Antibody variants against a nuclear transport factor 2 family protein

The surface covered by this antibody Fv consisted of the end of a helix, the loop leading out of it, and a neighbouring loop emerging from a strand. This patch, on a nuclear transport factor 2 family protein from Alphaproteobacteria, mixed charged side chains with prolines. Every structure and outcome described here was computed, and no affinity was measured.

Target sequence: MPDAAEPDYDHLLRANLERVFNQRDGDARAAALAELYVDAPVMYEPDAIVEGRAAISAVAGALLERFGPDFVFTPDGPAVGHHGLGTLHWHAGPKDGPIAVTGADVAQITDGRIARLWVLLNPPAG

Starting antibody: VH: QITLKESGPTLVKPTQTLTLTCTVSGFSLTSVGVNWIRQPPGKALEWLGVIYSDGDTEYNAAFMSRLTITKDNSKNQVVLTMNNMDPVDTATYYCARRDQGSVAYVFAYWGQGTLVTVSS VL: DIQMTQSPSSLSASVGDRVTITCKASQDIINNLAWYQQKPGKAPKLLIYDASSRYTGVPDRFSGSGYGTDFTFTISSLQPEDIATYFCQQGSSNNITFGQGTKLEIK

Computed backbone of the complex, before any changes:
Amino acid sequence: MPDAAEPDYDHLLRANLERVFNQRDGDARAAALAELYVDAPVMYEPDAIVEGRAAISAVAGALLERFGPDFVFTPDGPAVGHHGLGTLHWHAGPKDGPIAVTGADVAQITDGRIARLWVLLNPPAG
Amino acid sequence: QITLKESGPTLVKPTQTLTLTCTVSGFSLTSVGVNWIRQPPGKALEWLGVIYSDGDTEYNAAFMSRLTITKDNSKNQVVLTMNNMDPVDTATYYCARRDQGSVAYVFAYWGQGTLVTVSS
Amino acid sequence: DIQMTQSPSSLSASVGDRVTITCKASQDIINNLAWYQQKPGKAPKLLIYDASSRYTGVPDRFSGSGYGTDFTFTISSLQPEDIATYFCQQGSSNNITFGQGTKLEIK
């Protein structure tokens, strides 16, 4: 991984999706947040502002419990970014079921870690 | 027409290994997973585990030390293997499949079930 | 594991009666609750998912409601063919669990 001015957006945003939002073990998820996020991150959802690593972890856990045991987020291609802003498109749903939602993560990266995360949801298919 | 059918021995002695086969029709094992669920006589259903379309498995923690689910996609067969059988494992064993049109994790398609008795 | 507790364990009613069965979850499962009908010697049949949605082909007399931990299953006008055991299922956690069932009989 190059130690240039730019972080590895694809590695960071894929790791966030897999190790935080797909992670059902609360201890493992908390450890991933400590590695991938700044000390006081903010996550912006359509209907909420979520402040701090612990609150982000709780939201991720509750989401996975709400959507059942085979619910998974899947990246749609690589993340891209520049100048500290990265984005990763994804879809989510039951592993062997229909796509329930599609969207994108947009992250502001500070010192190689996520400082702000916007979770953007596509409208239902029309 | 989606169907599932369980087959295998109906009598097993304590300590022996149970092997049951679920034969499916009307869908591909590469498209959707198959679950194993059992029902002891007069008791609640117990979910045992699943093998997903990609071959990943998940097991009920209470059974995972002695439970293996495998499949052969070309033969349309899913195999349950359960070691060290005990009389409390006497139950009707079902294979079941989720509805693919719903986000909910619910079992819309069931086999007829096969009663397995564990007795000396 | 999420424990599912049904009430009553058995129930006797007359044709045409309104029948109500409840299911309580030991923790919040939002609306991840399904109801099944099981006749003797047969596999379960899915009736209701997402707490209140009828599965394809299920008659209108079957309905469900609830959110969180408390759920209700209703047969609006009991028919003779509705003799069965009814049970709930949570789909929220990895270890899927089922209620113990409510045996329904016709008086």

Numbering runs sequentially along each chain rather than following an antibody scheme. Antibody residues are marked VH or VL, and unmarked residues belong to the target.

In the starting model, VH faced the target's Pro94, Lys95 and Asp96 and reached across to Asp70. VL met Glu65 and Arg66 at the helix end, and both chains touched Pro69. Each variant was made from and compared with the reference, meaning the best design up to that point, initially the starting antibody.

1. VH Arg98Asn was a far poorer predicted binder. In the reference, this CDR-H3 arginine formed a salt bridge with the target's Asp70 and rested against Pro94. Asparagine is neutral and much shorter, so it probably could replace neither the charge nor the reach. The variant could not be placed reliably on the target, leaving its own contacts unknown, and it was set aside.

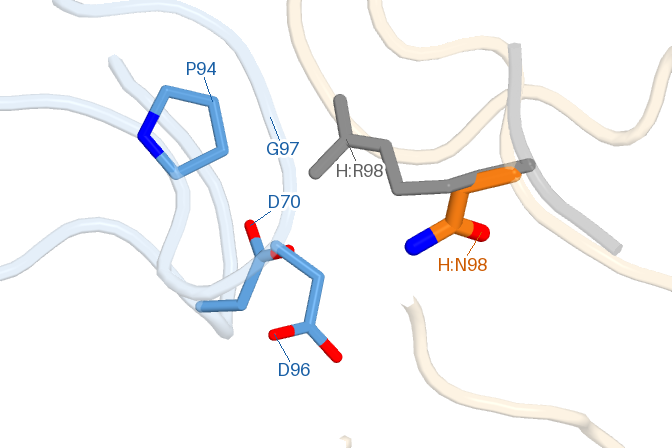
VH Arg98Asn is laid onto the reference pose, with the old side chain in gray, the new one in orange, and target Asp70, Pro94, Asp96 and Gly97 in blue. In every panel, a dashed line is a polar contact in that particular model; the text goes by what most predictions agree on, which may be fewer bonds.

2. VH Ser53Phe + VL Ser92Leu was predicted to weaken binding greatly. VH Ser53, in CDR-H2, had hydrogen-bonded to the target's Asp96 through both backbone and side chain, while VL Ser92, in CDR-L3, had bonded to the backbone of Glu65. Both mutations exchanged a small hydroxyl-bearing residue for a larger hydrophobic one, plausibly a poor match for these polar partners. No dependable model of the complex emerged, and the loss could not be assigned to either mutation alone. Neither was kept.

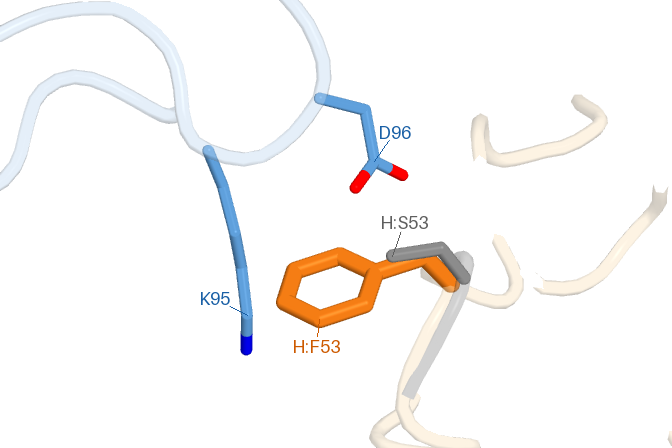
VH Ser53Phe is overlaid on the reference pose beside target Lys95 and Asp96.

3. With VH Asp56Trp, predicted affinity fell sharply. This CDR-H2 aspartate, together with VH Asp54, had formed salt bridges with the target's Lys95. Tryptophan removed a negative charge and added a large ring. Either change could have been responsible, since the variant's position on the target was too uncertain to interpret. The aspartate stayed.

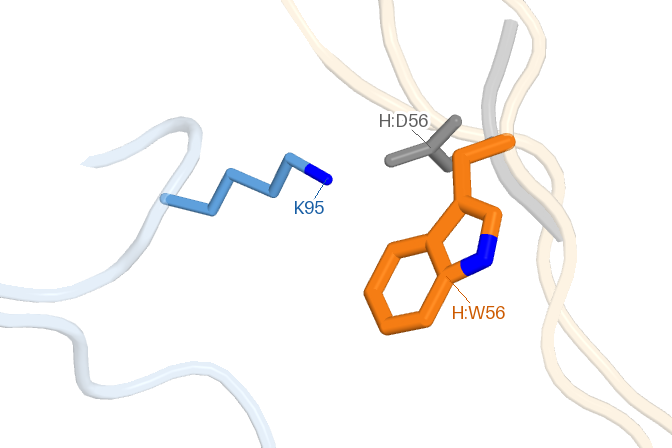
VH Asp56Trp is superimposed on the reference pose next to target Lys95.

4. VH Gly33Tyr was predicted to impair binding severely. The backbone of this CDR-H1 glycine had hydrogen-bonded to the target's Asp96. Glycine allows a close approach and backbone shapes that other residues disfavor, so tyrosine may have crowded the target loop or distorted its own. There was no trustworthy bound structure to settle the matter, and the reference stood.

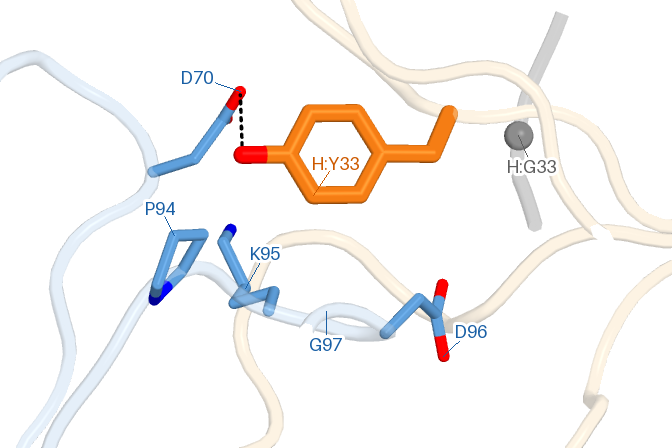
VH Gly33Tyr is shown with target Asp70 and the stretch from Pro94 to Gly97.

5. Predicted affinity was much lower for VH Tyr52His + VH Arg98Phe. The CDR-H2 tyrosine had lain across the target's Asp70, Lys95 and Asp96, spanning both loops, and the arginine had paired with Asp70 and touched Pro94. Histidine offers a smaller ring, and phenylalanine cannot form a salt bridge. The result was consistent with a need for arginine at VH position 98, but the mutations came together and yielded no reliable binding geometry. Both were dropped.

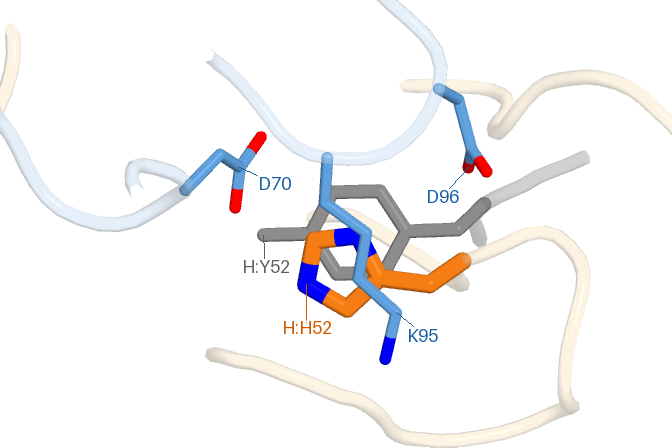
VH Tyr52His appears beside target Asp70, Lys95 and Asp96.

6. VH Arg98Asn + VL Ser93Arg made a poorer predicted binder. It again removed the arginine that paired with the target's Asp70, and it replaced a CDR-L3 serine that had only grazed Pro69. The loss was smaller than with VH Arg98Asn alone, suggesting that the new VL arginine compensated in part. How it might have done so was unclear, because neither variant had a well-defined placement. The starting antibody remained the reference.

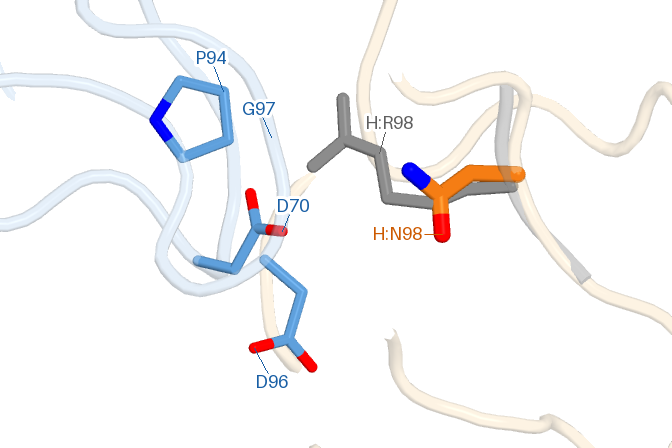
VH Arg98Asn is laid onto the reference pose near target Asp70, Pro94, Asp96 and Gly97.

7. VL Ile30Tyr was predicted to strengthen binding. The CDR-L1 isoleucine had leaned on the target's Arg66, whereas tyrosine lay against both Glu65 and Arg66. Although these target residues have charged tips, their side chains also offer nonpolar stretches on which a flat ring can rest. Broader coverage of the helix end was the likely benefit, and this variant became the reference.

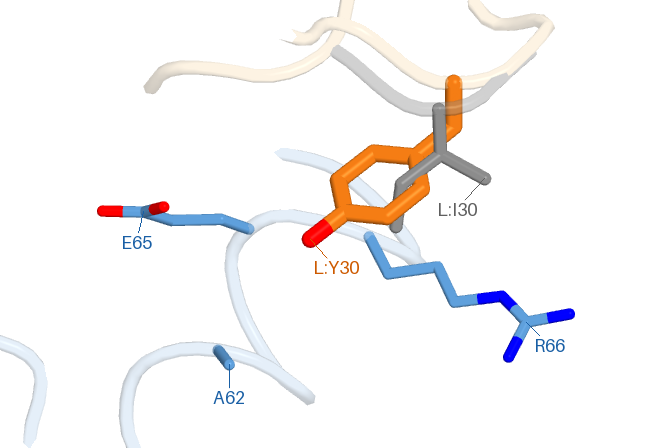
VL Ile30Tyr is shown with target Ala62, Glu65 and Arg66.

8. Predicted affinity fell steeply with VL Asn32Trp. In the new reference, this CDR-L1 asparagine hydrogen-bonded to the backbone of the target's Arg66. A compact amide suits such a close approach to the main chain, and the bulky indole probably did not fit, although no credible complex was available to confirm a clash. The asparagine was retained.

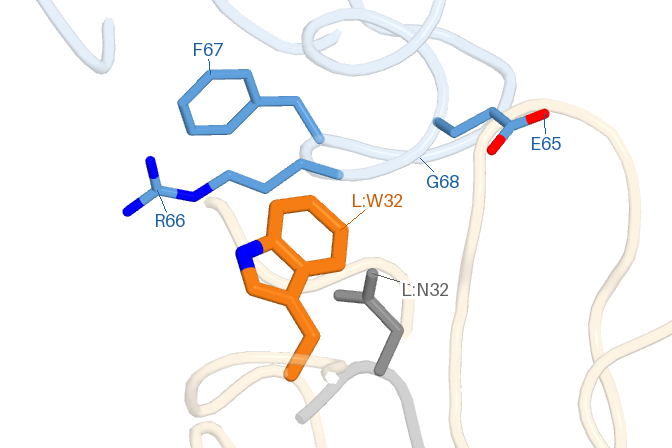
VL Asn32Trp appears alongside target Glu65, Arg66, Phe67 and Gly68.

9. VH Ser31Lys + VH Glu58Arg was a better predicted binder. At VH position 31, in CDR-H1, lysine merely brushed the target's Asp96, as serine had. In CDR-H2, VH Arg58 settled against Pro69, where the glutamate had made no lasting target contact. Elsewhere, VH Tyr52 gained a hydrogen bond to Asp70, and VH Arg98 lost its packing against Pro94. The new contacts may have helped, as may the more positive charge near Asp70 and Asp96, but neither mutation was tested alone. Both entered the reference.

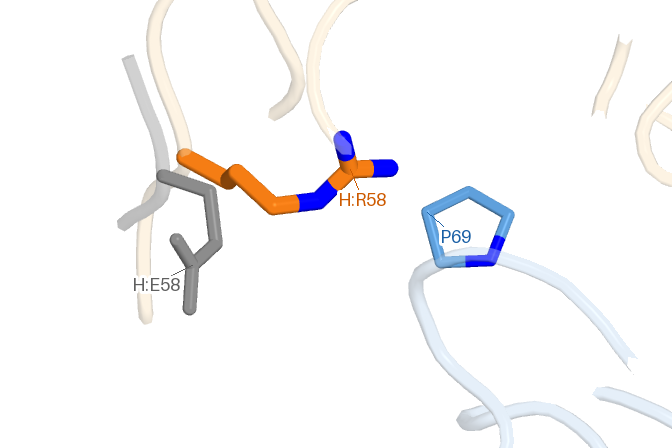
VH Glu58Arg is shown next to target Pro69.

10. VH Val32His was predicted to impair binding. In the reference this CDR-H1 valine made only glancing contact with the target's Asp96, and histidine did the same. VH Arg98 regained its contact with Pro94, but VL Asn32 lost a hydrogen bond to the Glu65 backbone that was present in this reference. The local contacts did not explain the result, though the distant changes hinted at a small shift in how the antibody sat. The valine stayed.

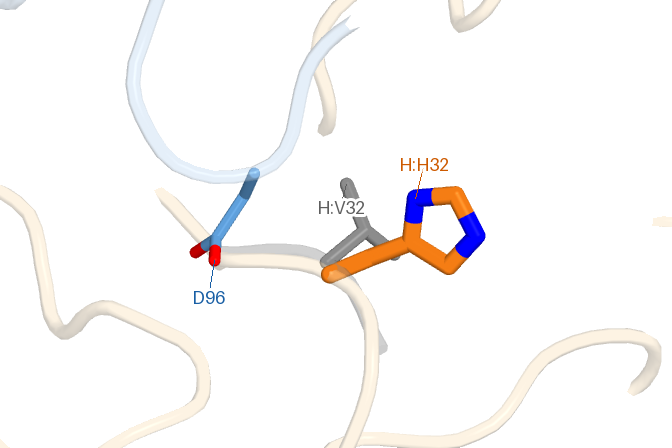
VH Val32His appears beside target Asp96.

11. For VL Asn32Tyr, predicted affinity was lower. Asparagine had hydrogen-bonded to the target backbone at Glu65 and Arg66; tyrosine kept only the Arg66 bond while pressing against Arg66 and Phe67. Packing was also gained between VH Val32 and Asp96, VH Asp54 and Lys95, and VH Arg98 and Pro94. However, VH Tyr52 lost its hydrogen bond to Asp70, VH Tyr105 its packing against Pro69, and VL Tyr30 its packing against Glu65. Taken with the tryptophan result, this suggested that a large ring here disturbed more than it contributed. The mutation was discarded.

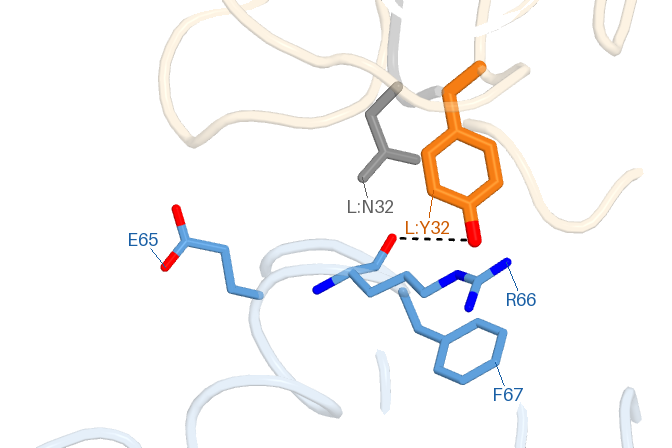
VL Asn32Tyr is shown with target Glu65, Arg66 and Phe67.

12. VL Tyr30Ser was predicted to weaken binding. Where tyrosine had covered the target's Glu65 and Arg66, serine scarcely reached Arg66. Both isoleucine and serine had thus fared worse than tyrosine, supporting the inference that this position benefited from a side chain broad enough to cover the helix end. Tyrosine remained in place.

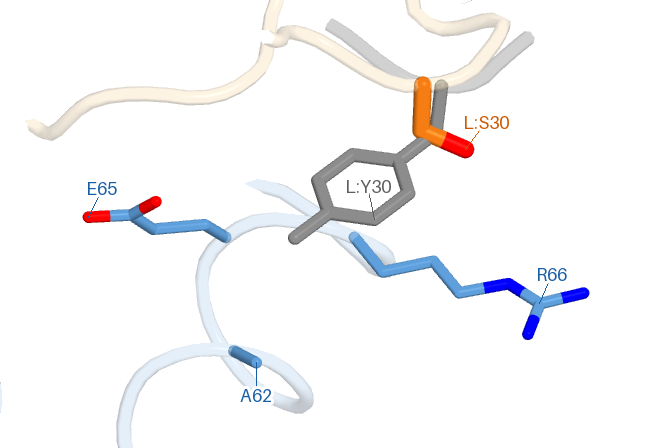
VL Tyr30Ser appears with target Ala62, Glu65 and Arg66.

13. VH Gly101Glu left predicted affinity essentially unchanged. Both glycine and glutamate at this CDR-H3 position only skimmed the target's Pro98. The added side chain presumably stayed exposed to solvent, where its charge neither helped nor cost much. The reference kept its glycine.

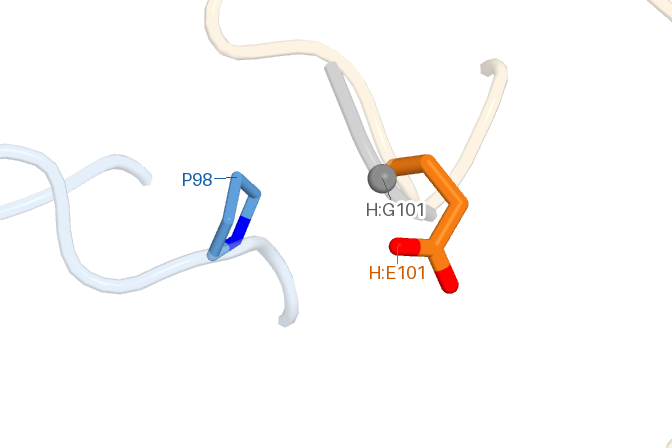
VH Gly101Glu is shown near target Pro98.

14. Predicted affinity rose with VH Ser102Leu. Like serine, leucine at this CDR-H3 position had only marginal contact with the target's Pro94 and Pro98, so direct packing did not explain the gain. Nearby, VH Gln100 recovered a hydrogen bond to the Asp96 backbone, seen in the starting model but absent from the reference. Leucine may have favored a loop shape that positioned this glutamine. The variant became the reference.

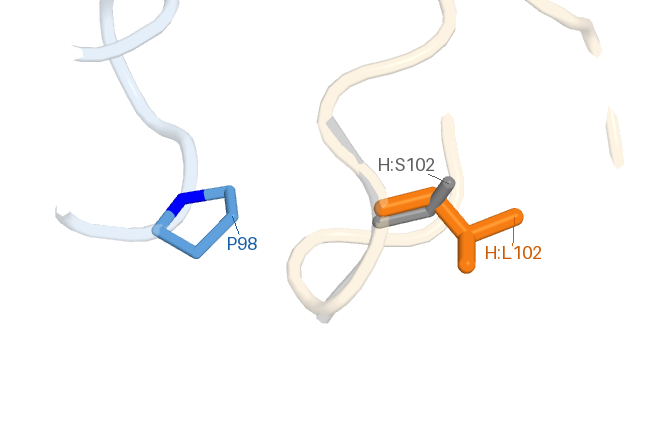
VH Ser102Leu appears near target Pro98.

15. VH Asp54Gln + VH Tyr105Val was a much poorer predicted binder. The CDR-H2 aspartate had formed a salt bridge with the target's Lys95, and the CDR-H3 tyrosine had covered Pro69 and Asp70. The variant was modelled in a different pose, with VH Gln54 just reaching Asp25 and VH Val105 lightly touching Ala30, Ala31 and Ala34. Losing a charge and a ring together probably undermined the original arrangement, though their separate effects were unknown. Neither mutation was carried forward.

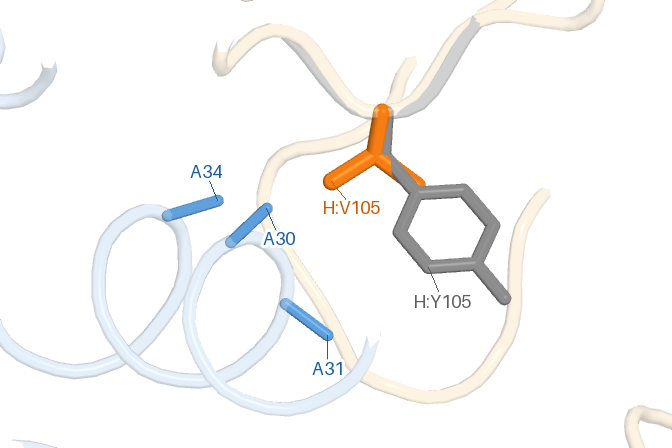
VH Tyr105Val is shown with target Ala30, Ala31 and Ala34, with the reference antibody laid onto the variant's pose.

The best design overall was variant 14, which carried VH Ser31Lys + VH Glu58Arg + VH Ser102Leu + VL Ile30Tyr. It was a far better predicted binder than the starting antibody, and its interface was modelled with confidence.

Final antibody: VH: QITLKESGPTLVKPTQTLTLTCTVSGFSLTKVGVNWIRQPPGKALEWLGVIYSDGDTRYNAAFMSRLTITKDNSKNQVVLTMNNMDPVDTATYYCARRDQGLVAYVFAYWGQGTLVTVSS VL: DIQMTQSPSSLSASVGDRVTITCKASQDIYNNLAWYQQKPGKAPKLLIYDASSRYTGVPDRFSGSGYGTDFTFTISSLQPEDIATYFCQQGSSNNITFGQGTKLEIK

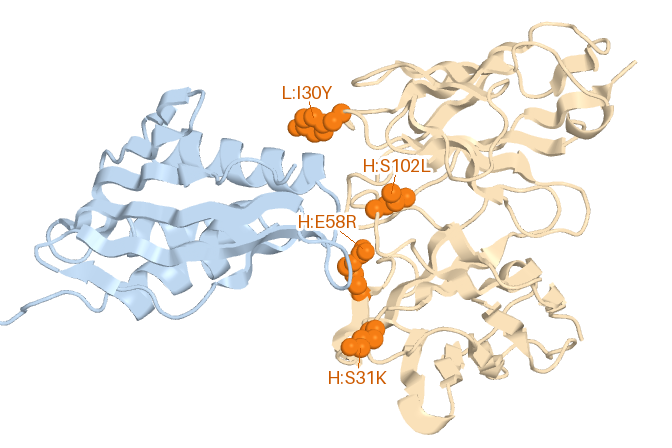
The whole final complex is shown with the target in pale blue, the antibody in pale orange, and the side chains that differ from the start as orange spheres.

Against this target, the predictions favored a polar core matched to the charged loops: aspartates at VH positions 54 and 56 for Lys95, and arginine at VH position 98 for Asp70. Asp96 was held by hydrogen bonds from the small VH Gly33 and VH Ser53, with VH Gln100 bonding to its backbone. The rings of VH Tyr52 and VH Tyr105 lay over the loops, VH Val103 met Pro94, and the compact, polar VL Asn32 and VL Ser92 bonded to the backbone at the helix end. Within this core, single mutations supported VH Gly33, VH Asp56, VH Arg98 and VL Asn32; the case for the others rested on paired mutations or modelled contacts.

Around the core, the predictions favored tyrosine at VL position 30 over Glu65 and Arg66, leucine at VH position 102, and the basic pair of VH Lys31 and VH Arg58. They argued against giving up the salt bridges, placing histidine at VH position 32, or putting bulky rings where small residues made close hydrogen bonds.